# Nanobody substitutions against the BAH domain of rice DNA methyltransferase 1A

The target was the BAH domain of DNA (cytosine-5)-methyltransferase 1A from Oryza sativa subsp. japonica.

Target sequence: LSISVGATVTTEDDSGETIMCFVEYMYEKLDGKNMIHGIILQEGSQTVLGNAANDREVFLTNDCLEFEASDIKELVTVNIQSLPWGHKYRKENSEAKRIEKAKAEERKRKGLPVEYICKSLYWPEKGGFFSLP

Starting nanobody, numbered sequentially: QVQLQESGGGLVQAGGSLRLSCTTSGFTSIYYAMSWFRQAPGEEREFVGEIIGRRGTTRYADSVKGRFTISRDNAKNTFYLQMNSLKTEDTAVYYCARRIVLVRDYENPKNYDPWGQGTQVTVSS

Predicted starting complex, target first:
């Protein structure tokens, strides 16, 4: 399994819970172990949105996790969507959303892996949701 | 600054109860395993129990199962060790500690950083 900076991966904690991470950087420890420094991505159901959250939407957090590369379970696709507020081409934005939704429905019909969307930073200690940088 | 601070230790009679607190700062504790250890004089630190990850799964040493309960209050950045049916054998300094949630050797004190300063629990007969 080949992993690069900027990939999104999953790992599993000691209790069996899946953790999704954006790979920010990688390094080798003195003992030869290959390490991942990951920024945690949080599912919408784990935010104040709860059950109303889109099950494909994930949120970048201000928390990180370091783990051995050998603990990676799978690669996942996360599409970054940053649509400026006040964009003058509202019809084009609506069409892009329709196309993205149709693609997601087609992937589900074909049994292909879910592709996630990240639009926001989630930082509850600072008051909730923020634009991606 | 990642910091842990225990409180709530003291003297209690056998059969009694005591609740310890560990206040955390500088990190989001639900992304870690938060554990209690204890150390009697002349002995090694012994795993007591832990609360793991976002779901809050708990795990306990056999010697304390059914008597001790770990819980947390994320709004207060605090997790607790409720100790019931205390025995004189429970006398020790109790420490809270943090472990990276993917490290599976949870009984090895070397896998924990940071540690609190400890709080004394003394159970008299």
């Amino acid at each position: 399994l080949s992993i690069s900076v900027g990939a999104t991966v999953t790992t599993e904690d000691d209790s069996g819970e899946t953790i999704m991470c954006f790979v920010e950087y990688m390094y080798e420890k003195l003992d030869g172990k290959n390490m991942i420094h990951g920024i945690i991505l949080q599912e919408g159901s784990q935010t104040v949105l709860g059950n109303a959250a889109n099950d494909r939407e994930v949120f970048l957090t201000n928390d990180c996790l370091e783990f051995e590369a050998s603990d990676i379970k799978e690669l996942v696709t996360v599409n970054i969507q940053s649509l400026p507020w006040g964009h003058k081409y509202r019809k084009e934005n609506s069409e892009a959303k329709r196309i993205e939704k149709a693609k997601a429905e087609e992937r589900k019909r074909k049994g292909l892996p879910v592709e996630y969307i990240c639009k926001s930073l989630y930082w509850p200690e600072k008051g909730g949701f923020f634009s991606l940088p | 600054q990642v910091q842990l601070q225990e409180s709530g230790g003291g003297l209690v009679q056998a059969g009694g109860s005591l609740r310890l607190s560990c206040t955390t700062s500088g990190f989001t504790s639900i992304y870690y395993a938060m554990s209690w250890f204890r150390q009697a004089p002349g002995e090694e630190r012994e795993f007591v129990g832990e609360i793991i990850g976002r779901r809050g799964t708990t795990r306990y040493a056999d010697s304390v199962k059914g008597r001790f309960t770990i819980s947390r209050d994320n709004a207060k950045n605090t997790f607790y060790l409720q100790m019931n049916s205390l025995k004189t054998e429970d006398t020790a300094v109790y420490y809270c500690a943090r472990r990276i949630v993917l490290v599976r050797d949870y009984e090895n004190p070397k896998n924990y950083d940071p540690w609190g300063q400890g709080t004394q629990v003394t159970v008299s007969s």

All structures and binding effects described here were predicted computationally, and none was measured.

## 1. Positions 59 and 103

Against the starting nanobody, tyrosine in place of Arg59 and lysine in place of Val103 were predicted to make a far better binder. The starting nanobody had no reliable placement on the target. Now Lys103, in CDR3, formed a salt bridge with target Glu12 and a backbone hydrogen bond to target Asp14, while Tyr59, in CDR2, made no lasting contact. Charge pairing plausibly helped, although neither substitution was tested alone. This design became the reference, the best so far.

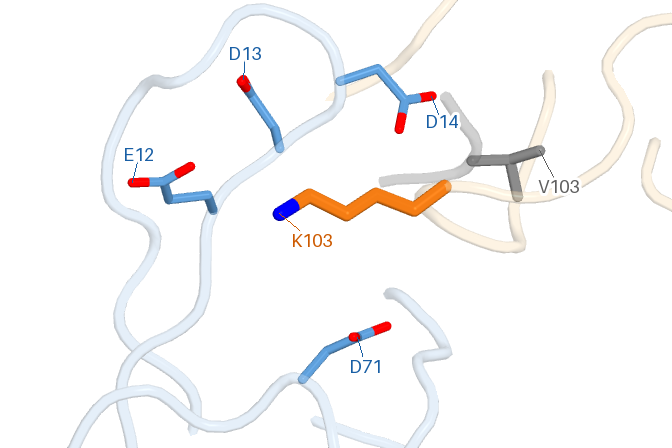
Lysine (orange) in place of Val103 (gray), with target Glu12, Asp13, Asp14 and Asp71 (blue). Only one of the repeated predictions is pictured each time, with dashes for its possible hydrogen bonds; the description keeps to bonds found in a majority of the models.

## 2. Positions 100 and 103

With serine in place of Ile100 and valine in place of Lys103, the design was predicted to bind far less strongly than the reference. It could no longer be placed reliably. Ile100 had paired backbones with target Glu66, and serine suits such strand pairing less well, while valine cannot form a salt bridge with target Glu12. Either change may have been responsible.

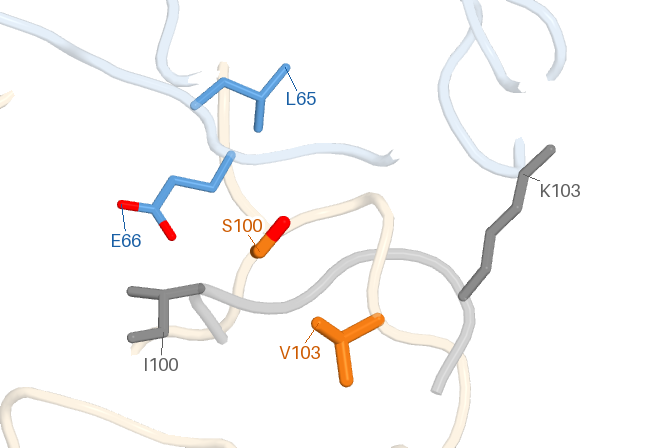
Serine in place of Ile100 and valine in place of Lys103, the reference overlaid on the new pose, with target Leu65 and Glu66.

## 3. Position 102

Modelled binding with phenylalanine in place of Leu102 was far worse than that of the reference. This CDR3 leucine had rested against target Asp13, Leu65 and Phe67 and paired backbones with Glu66. Phenylalanine lost that pairing and reached toward target Thr11 and Asp71 as the nanobody moved, suggesting that the ring was too bulky for the original site.

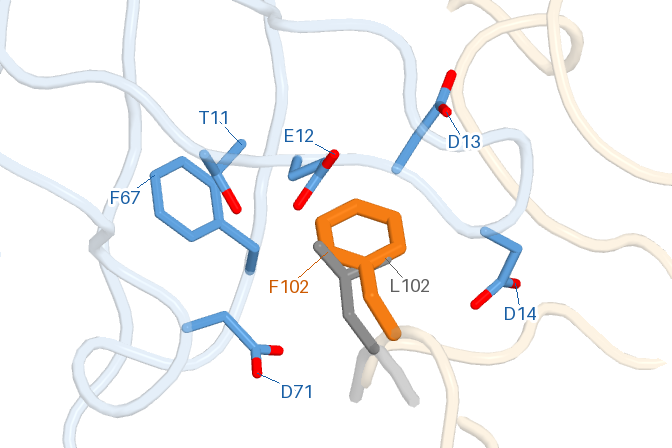
Phenylalanine in place of Leu102, the reference overlaid on the new pose, with target Thr11, Asp13, Phe67 and Asp71.

## 4. Position 32

Arginine in place of Tyr32, in CDR1, was predicted to leave the binder about as good as the reference, which was retained. Tyrosine had hydrogen-bonded to target Asp63 and lain against Leu65. In a shifted pose, arginine formed a salt bridge with target Asp63 and kept a hydrogen bond to the backbone of Cys64. The charge pair perhaps offset the lost packing.

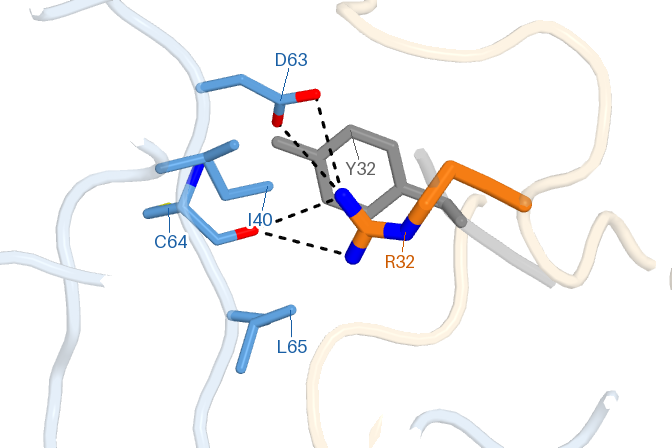
Arginine in place of Tyr32, with target Ile40, Asp63, Cys64 and Leu65.

## 5. Positions 32 and 100

The design with lysine in place of Tyr32 and arginine in place of Ile100 was computed to bind less strongly than the reference. Both new residues formed salt bridges, with target Asp63 and Glu66 respectively, but binder Thr28 lost its hydrogen bonds to Asp63. The added charge pairs apparently did not repay what they displaced.

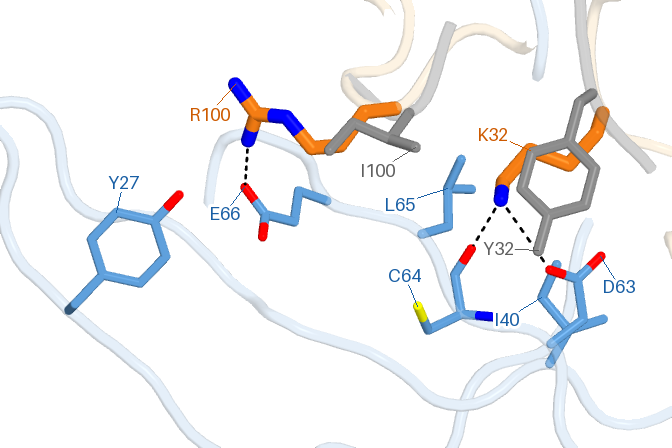
Lysine in place of Tyr32 and arginine in place of Ile100, with target Ile40, Asp63, Leu65 and Glu66.

## 6. Positions 52 and 101

Predicted binding with lysine in place of Ile52 and isoleucine in place of Val101 was worse than that of the reference. In CDR2, Ile52 had lain against target Asp14 and Ser15; lysine exchanged the packing on Ser15 for a backbone hydrogen bond. Binder position 101 only grazed the target with either residue. These small changes did not clearly explain the decline.

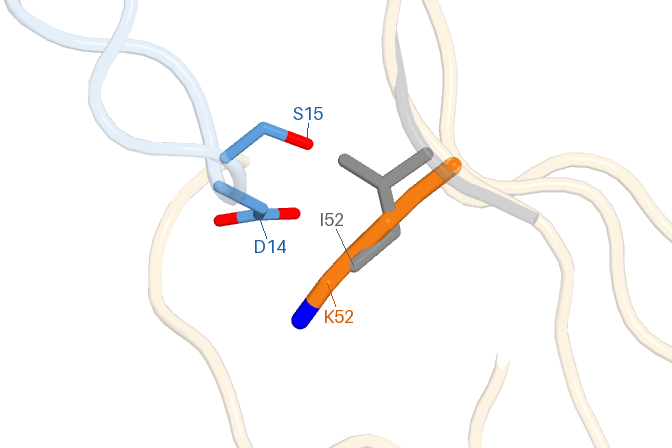
Lysine in place of Ile52, with target Asp14 and Ser15.

## 7. Positions 102 and 104

Against the reference, phenylalanine in place of Leu102 and lysine in place of Arg104 were predicted to give a far poorer binder. Again the nanobody moved and position 102 lost its backbone pairing with target Glu66. Lys104 also failed to keep arginine's salt bridge with target Glu68. Given design 3, phenylalanine was probably enough to cause the loss.

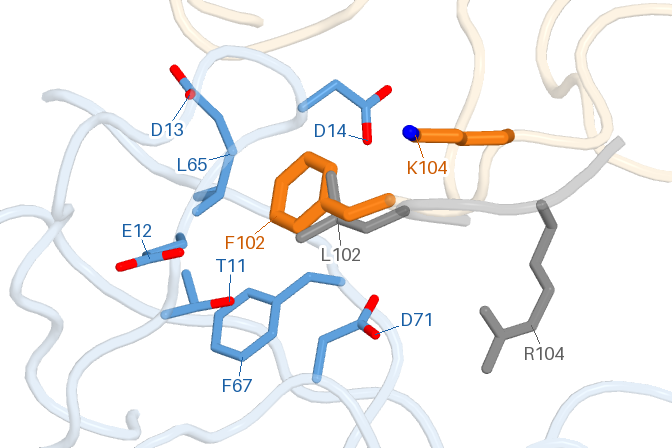
Phenylalanine in place of Leu102 and lysine in place of Arg104, the reference overlaid on the new pose, with target Asp13, Leu65, Phe67 and Asp71.

## 8. Positions 99 and 104

With lysine in place of both Arg99 and Arg104, the design was expected to bind slightly more strongly than the reference. These CDR3 positions kept their salt bridges with target Asp14 and Glu68 respectively, and Lys104 lay near the like charges of target Lys29 and Lys33. The contacts offered no evident reason for the gain. Both lysines were carried into the new reference.

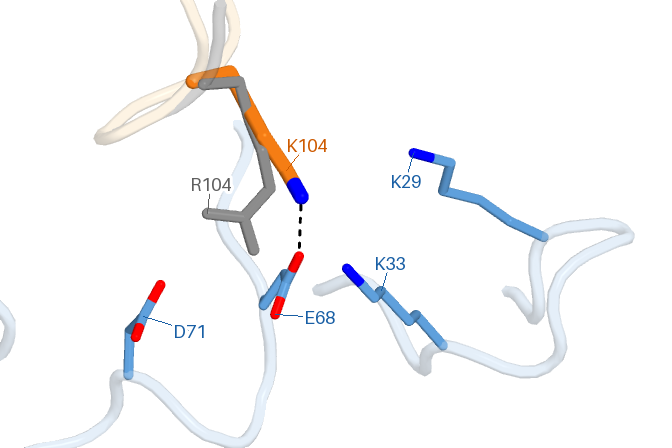
Lysine in place of Arg104, with target Lys29, Lys33, Glu68 and Asp71.

## 9. Positions 26 and 27

Computed binding with histidine in place of Gly26 and arginine in place of Phe27 was far worse than that of the reference. Both original CDR1 residues had made backbone hydrogen bonds to target Glu125. In the altered pose, His26 found no stable partner, while Arg27 formed a salt bridge with target Asp63, from which binder Thr28 lost its hydrogen bonds.

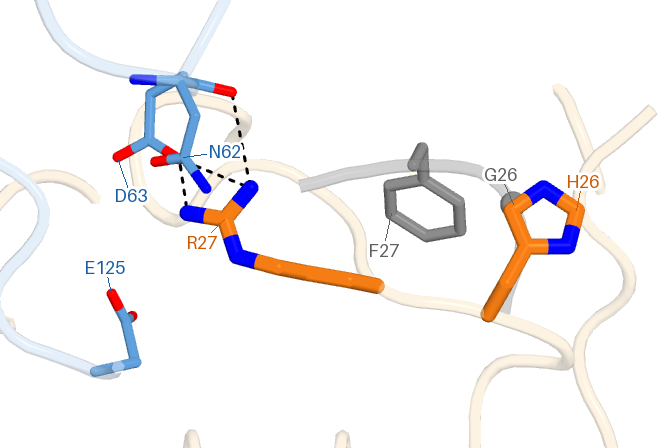
Histidine in place of Gly26 and arginine in place of Phe27, the reference overlaid on the new pose, with target Asn62, Asp63 and Glu125.

## 10. Position 27

On its own, arginine in place of Phe27 was predicted to leave a far poorer binder than the reference. It again engaged target Asp63, and binder Gly26 and Thr28 lost their hydrogen bonds. Arginine therefore sufficed for a large loss, possibly because its attraction to the aspartate pulled CDR1 out of position.

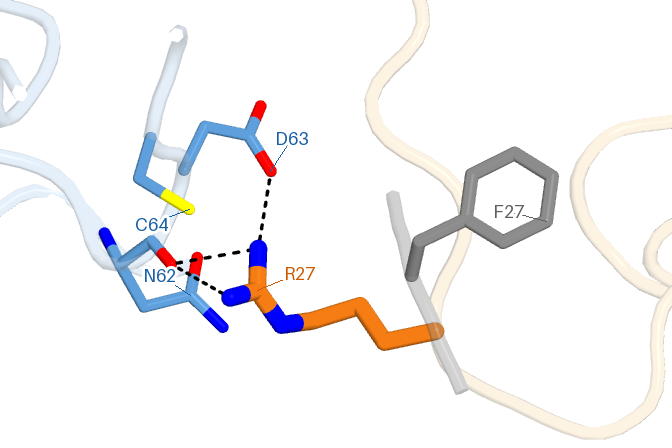
Arginine in place of Phe27, the reference overlaid on the new pose, with target Asn62, Asp63 and Cys64.

## 11. Position 31

The design with glutamine in place of Tyr31 was modelled as binding far less strongly than the reference. This CDR1 tyrosine had covered target Ile40, Gln42, Thr61 and Asp63, hydrogen-bonding to Gln42. Glutamine merely brushed Asp63 and the pose changed, suggesting that the ring's broad contact had steadied the loop.

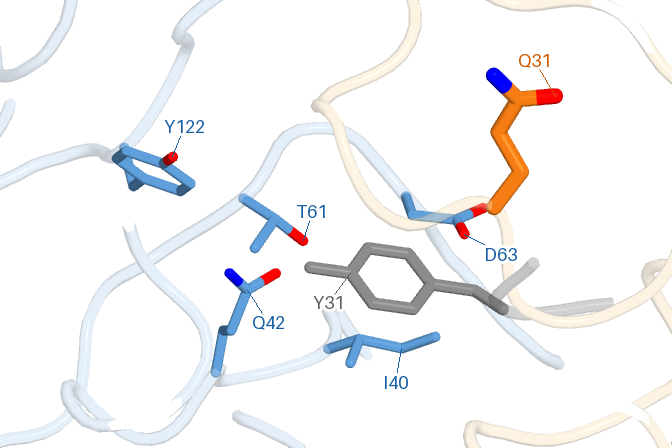
Glutamine in place of Tyr31, with target Ile40, Gln42, Thr61 and Asp63.

## 12. Positions 26 and 31

With tyrosine in place of Gly26 and serine in place of Tyr31, predicted binding was worse than that of the reference. The nanobody shifted, and Tyr26 only skimmed target Trp123, Glu125 and Lys126. Ser31 hydrogen-bonded to target Asp63 but was presumably too short to reach Ile40 and Gln42 as well.

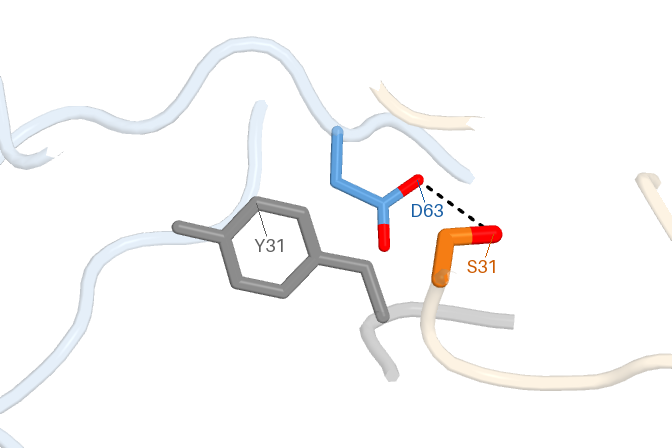
Serine in place of Tyr31, the reference overlaid on the new pose, with target Asp63.

## 13. Position 104

Against the reference, tyrosine in place of Lys104 was predicted to make a slightly better binder. Lysine had paired with target Glu68 while lying close to Lys29 and Lys33. Tyrosine hydrogen-bonded to both target Lys29 and Glu68 and packed against Met35. A neutral, polar ring may have suited this patch of mixed charge by avoiding repulsion. This design became the reference.

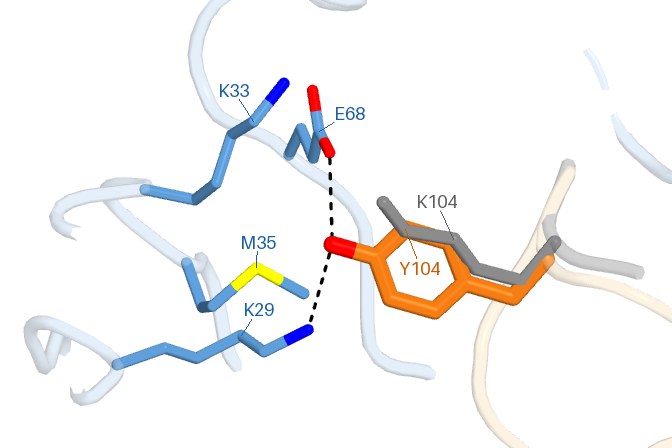
Tyrosine in place of Lys104, with target Lys29, Lys33, Met35 and Glu68.

## 14. Positions 27 and 54

With histidine in place of Phe27 and asparagine in place of Arg54, the design was computed to bind less strongly than the reference. In CDR2, Asn54 kept arginine's contacts with target Gln46 and added hydrogen bonds to Glu17. His27, however, made little contact, and binder Gly26 and Thr28 lost their original hydrogen bonds as the pose moved. The disturbance of CDR1 may have outweighed the additions.

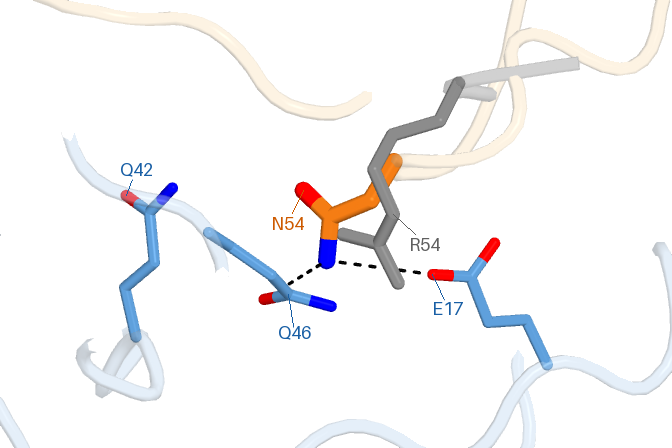
Asparagine in place of Arg54, with target Glu17, Gln42 and Gln46.

## 15. Position 102

Predicted binding with asparagine in place of Leu102 was far worse than that of the reference. No dependable pose emerged. Asparagine is close to leucine in size but polar, which suggested that hydrophobic contact with target Leu65 and Phe67 mattered as well as fit.

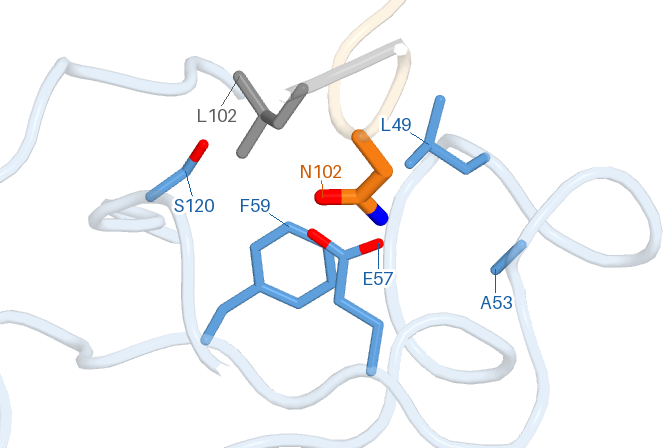
Asparagine in place of Leu102, the reference overlaid on the new pose, with target Leu49, Ala53, Glu57 and Phe59.

## 16. Positions 28 and 31

Histidine in place of Thr28 and lysine in place of Tyr31 were predicted to leave the binder roughly on par with the reference, which was retained. His28 preserved threonine's hydrogen bonds to target Asp63 and touched Pro124. Lys31, like tyrosine, reached target Ile40 and Gln42, and it added a salt bridge with Asp63. Its long side chain may have stood in for the ring, although compensation by His28 could not be excluded.

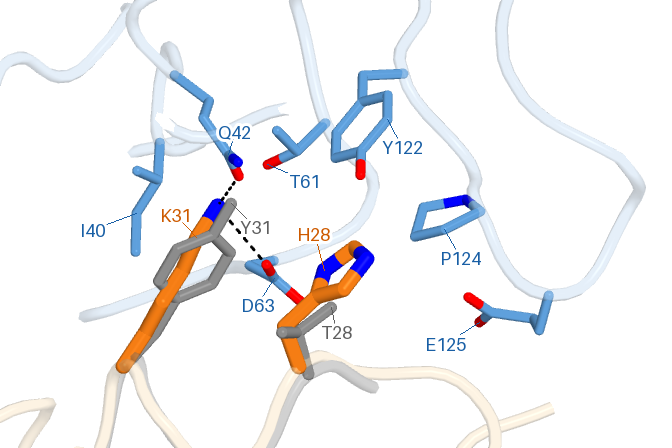
Histidine in place of Thr28 and lysine in place of Tyr31, with target Ile40, Gln42, Asp63 and Pro124.

## The final design and the target's preferences

Design 13 was the best overall, carrying Tyr59, Lys99, Lys103 and Tyr104. It was predicted to bind far better than the starting nanobody, with moderate confidence in the modelled interface.

Final sequence: QVQLQESGGGLVQAGGSLRLSCTTSGFTSIYYAMSWFRQAPGEEREFVGEIIGRRGTTYYADSVKGRFTISRDNAKNTFYLQMNSLKTEDTAVYYCARKIVLKYDYENPKNYDPWGQGTQVTVSS

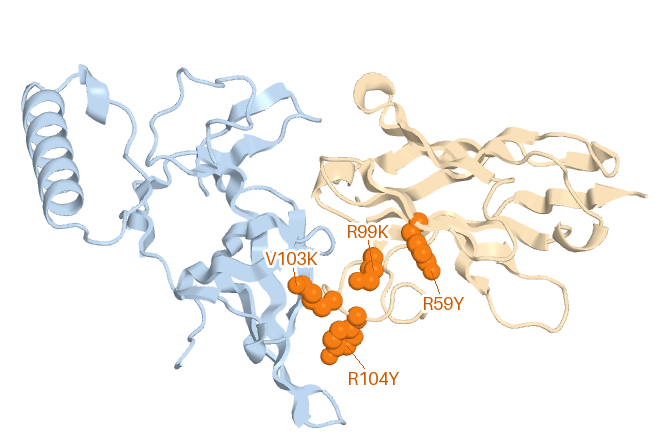
The final complex, with the target in pale blue, the nanobody in pale orange and side chains that differ from the start as orange spheres.

The predictions favored a CDR3 whose positions 100 and 102 paired backbones with target Glu66, with leucine at 102 against target Leu65 and Phe67. Both a larger aromatic and a polar replacement for that leucine fared far worse. Around it, the favored design set Lys99 and Lys103 against the acidic target residues Asp14 and Glu12, while tyrosine was slightly preferred at 104, where target charges were mixed. In CDR2, Ile52 supplied packing, Arg54 a hydrogen bond and Arg55 a salt bridge with target Glu17, although none was varied alone.

In CDR1, the predictions favored keeping Gly26 and Phe27, a hydrogen-bonding residue at 28 facing target Asp63, and a side chain at 31 that engaged target Ile40 and Gln42, as tyrosine did. Position 32 accepted tyrosine or arginine. They disfavored arginine at 27, glutamine at 31 and, more generally, new salt bridges gained at the expense of the hydrogen bonds between binder position 28 and target Asp63.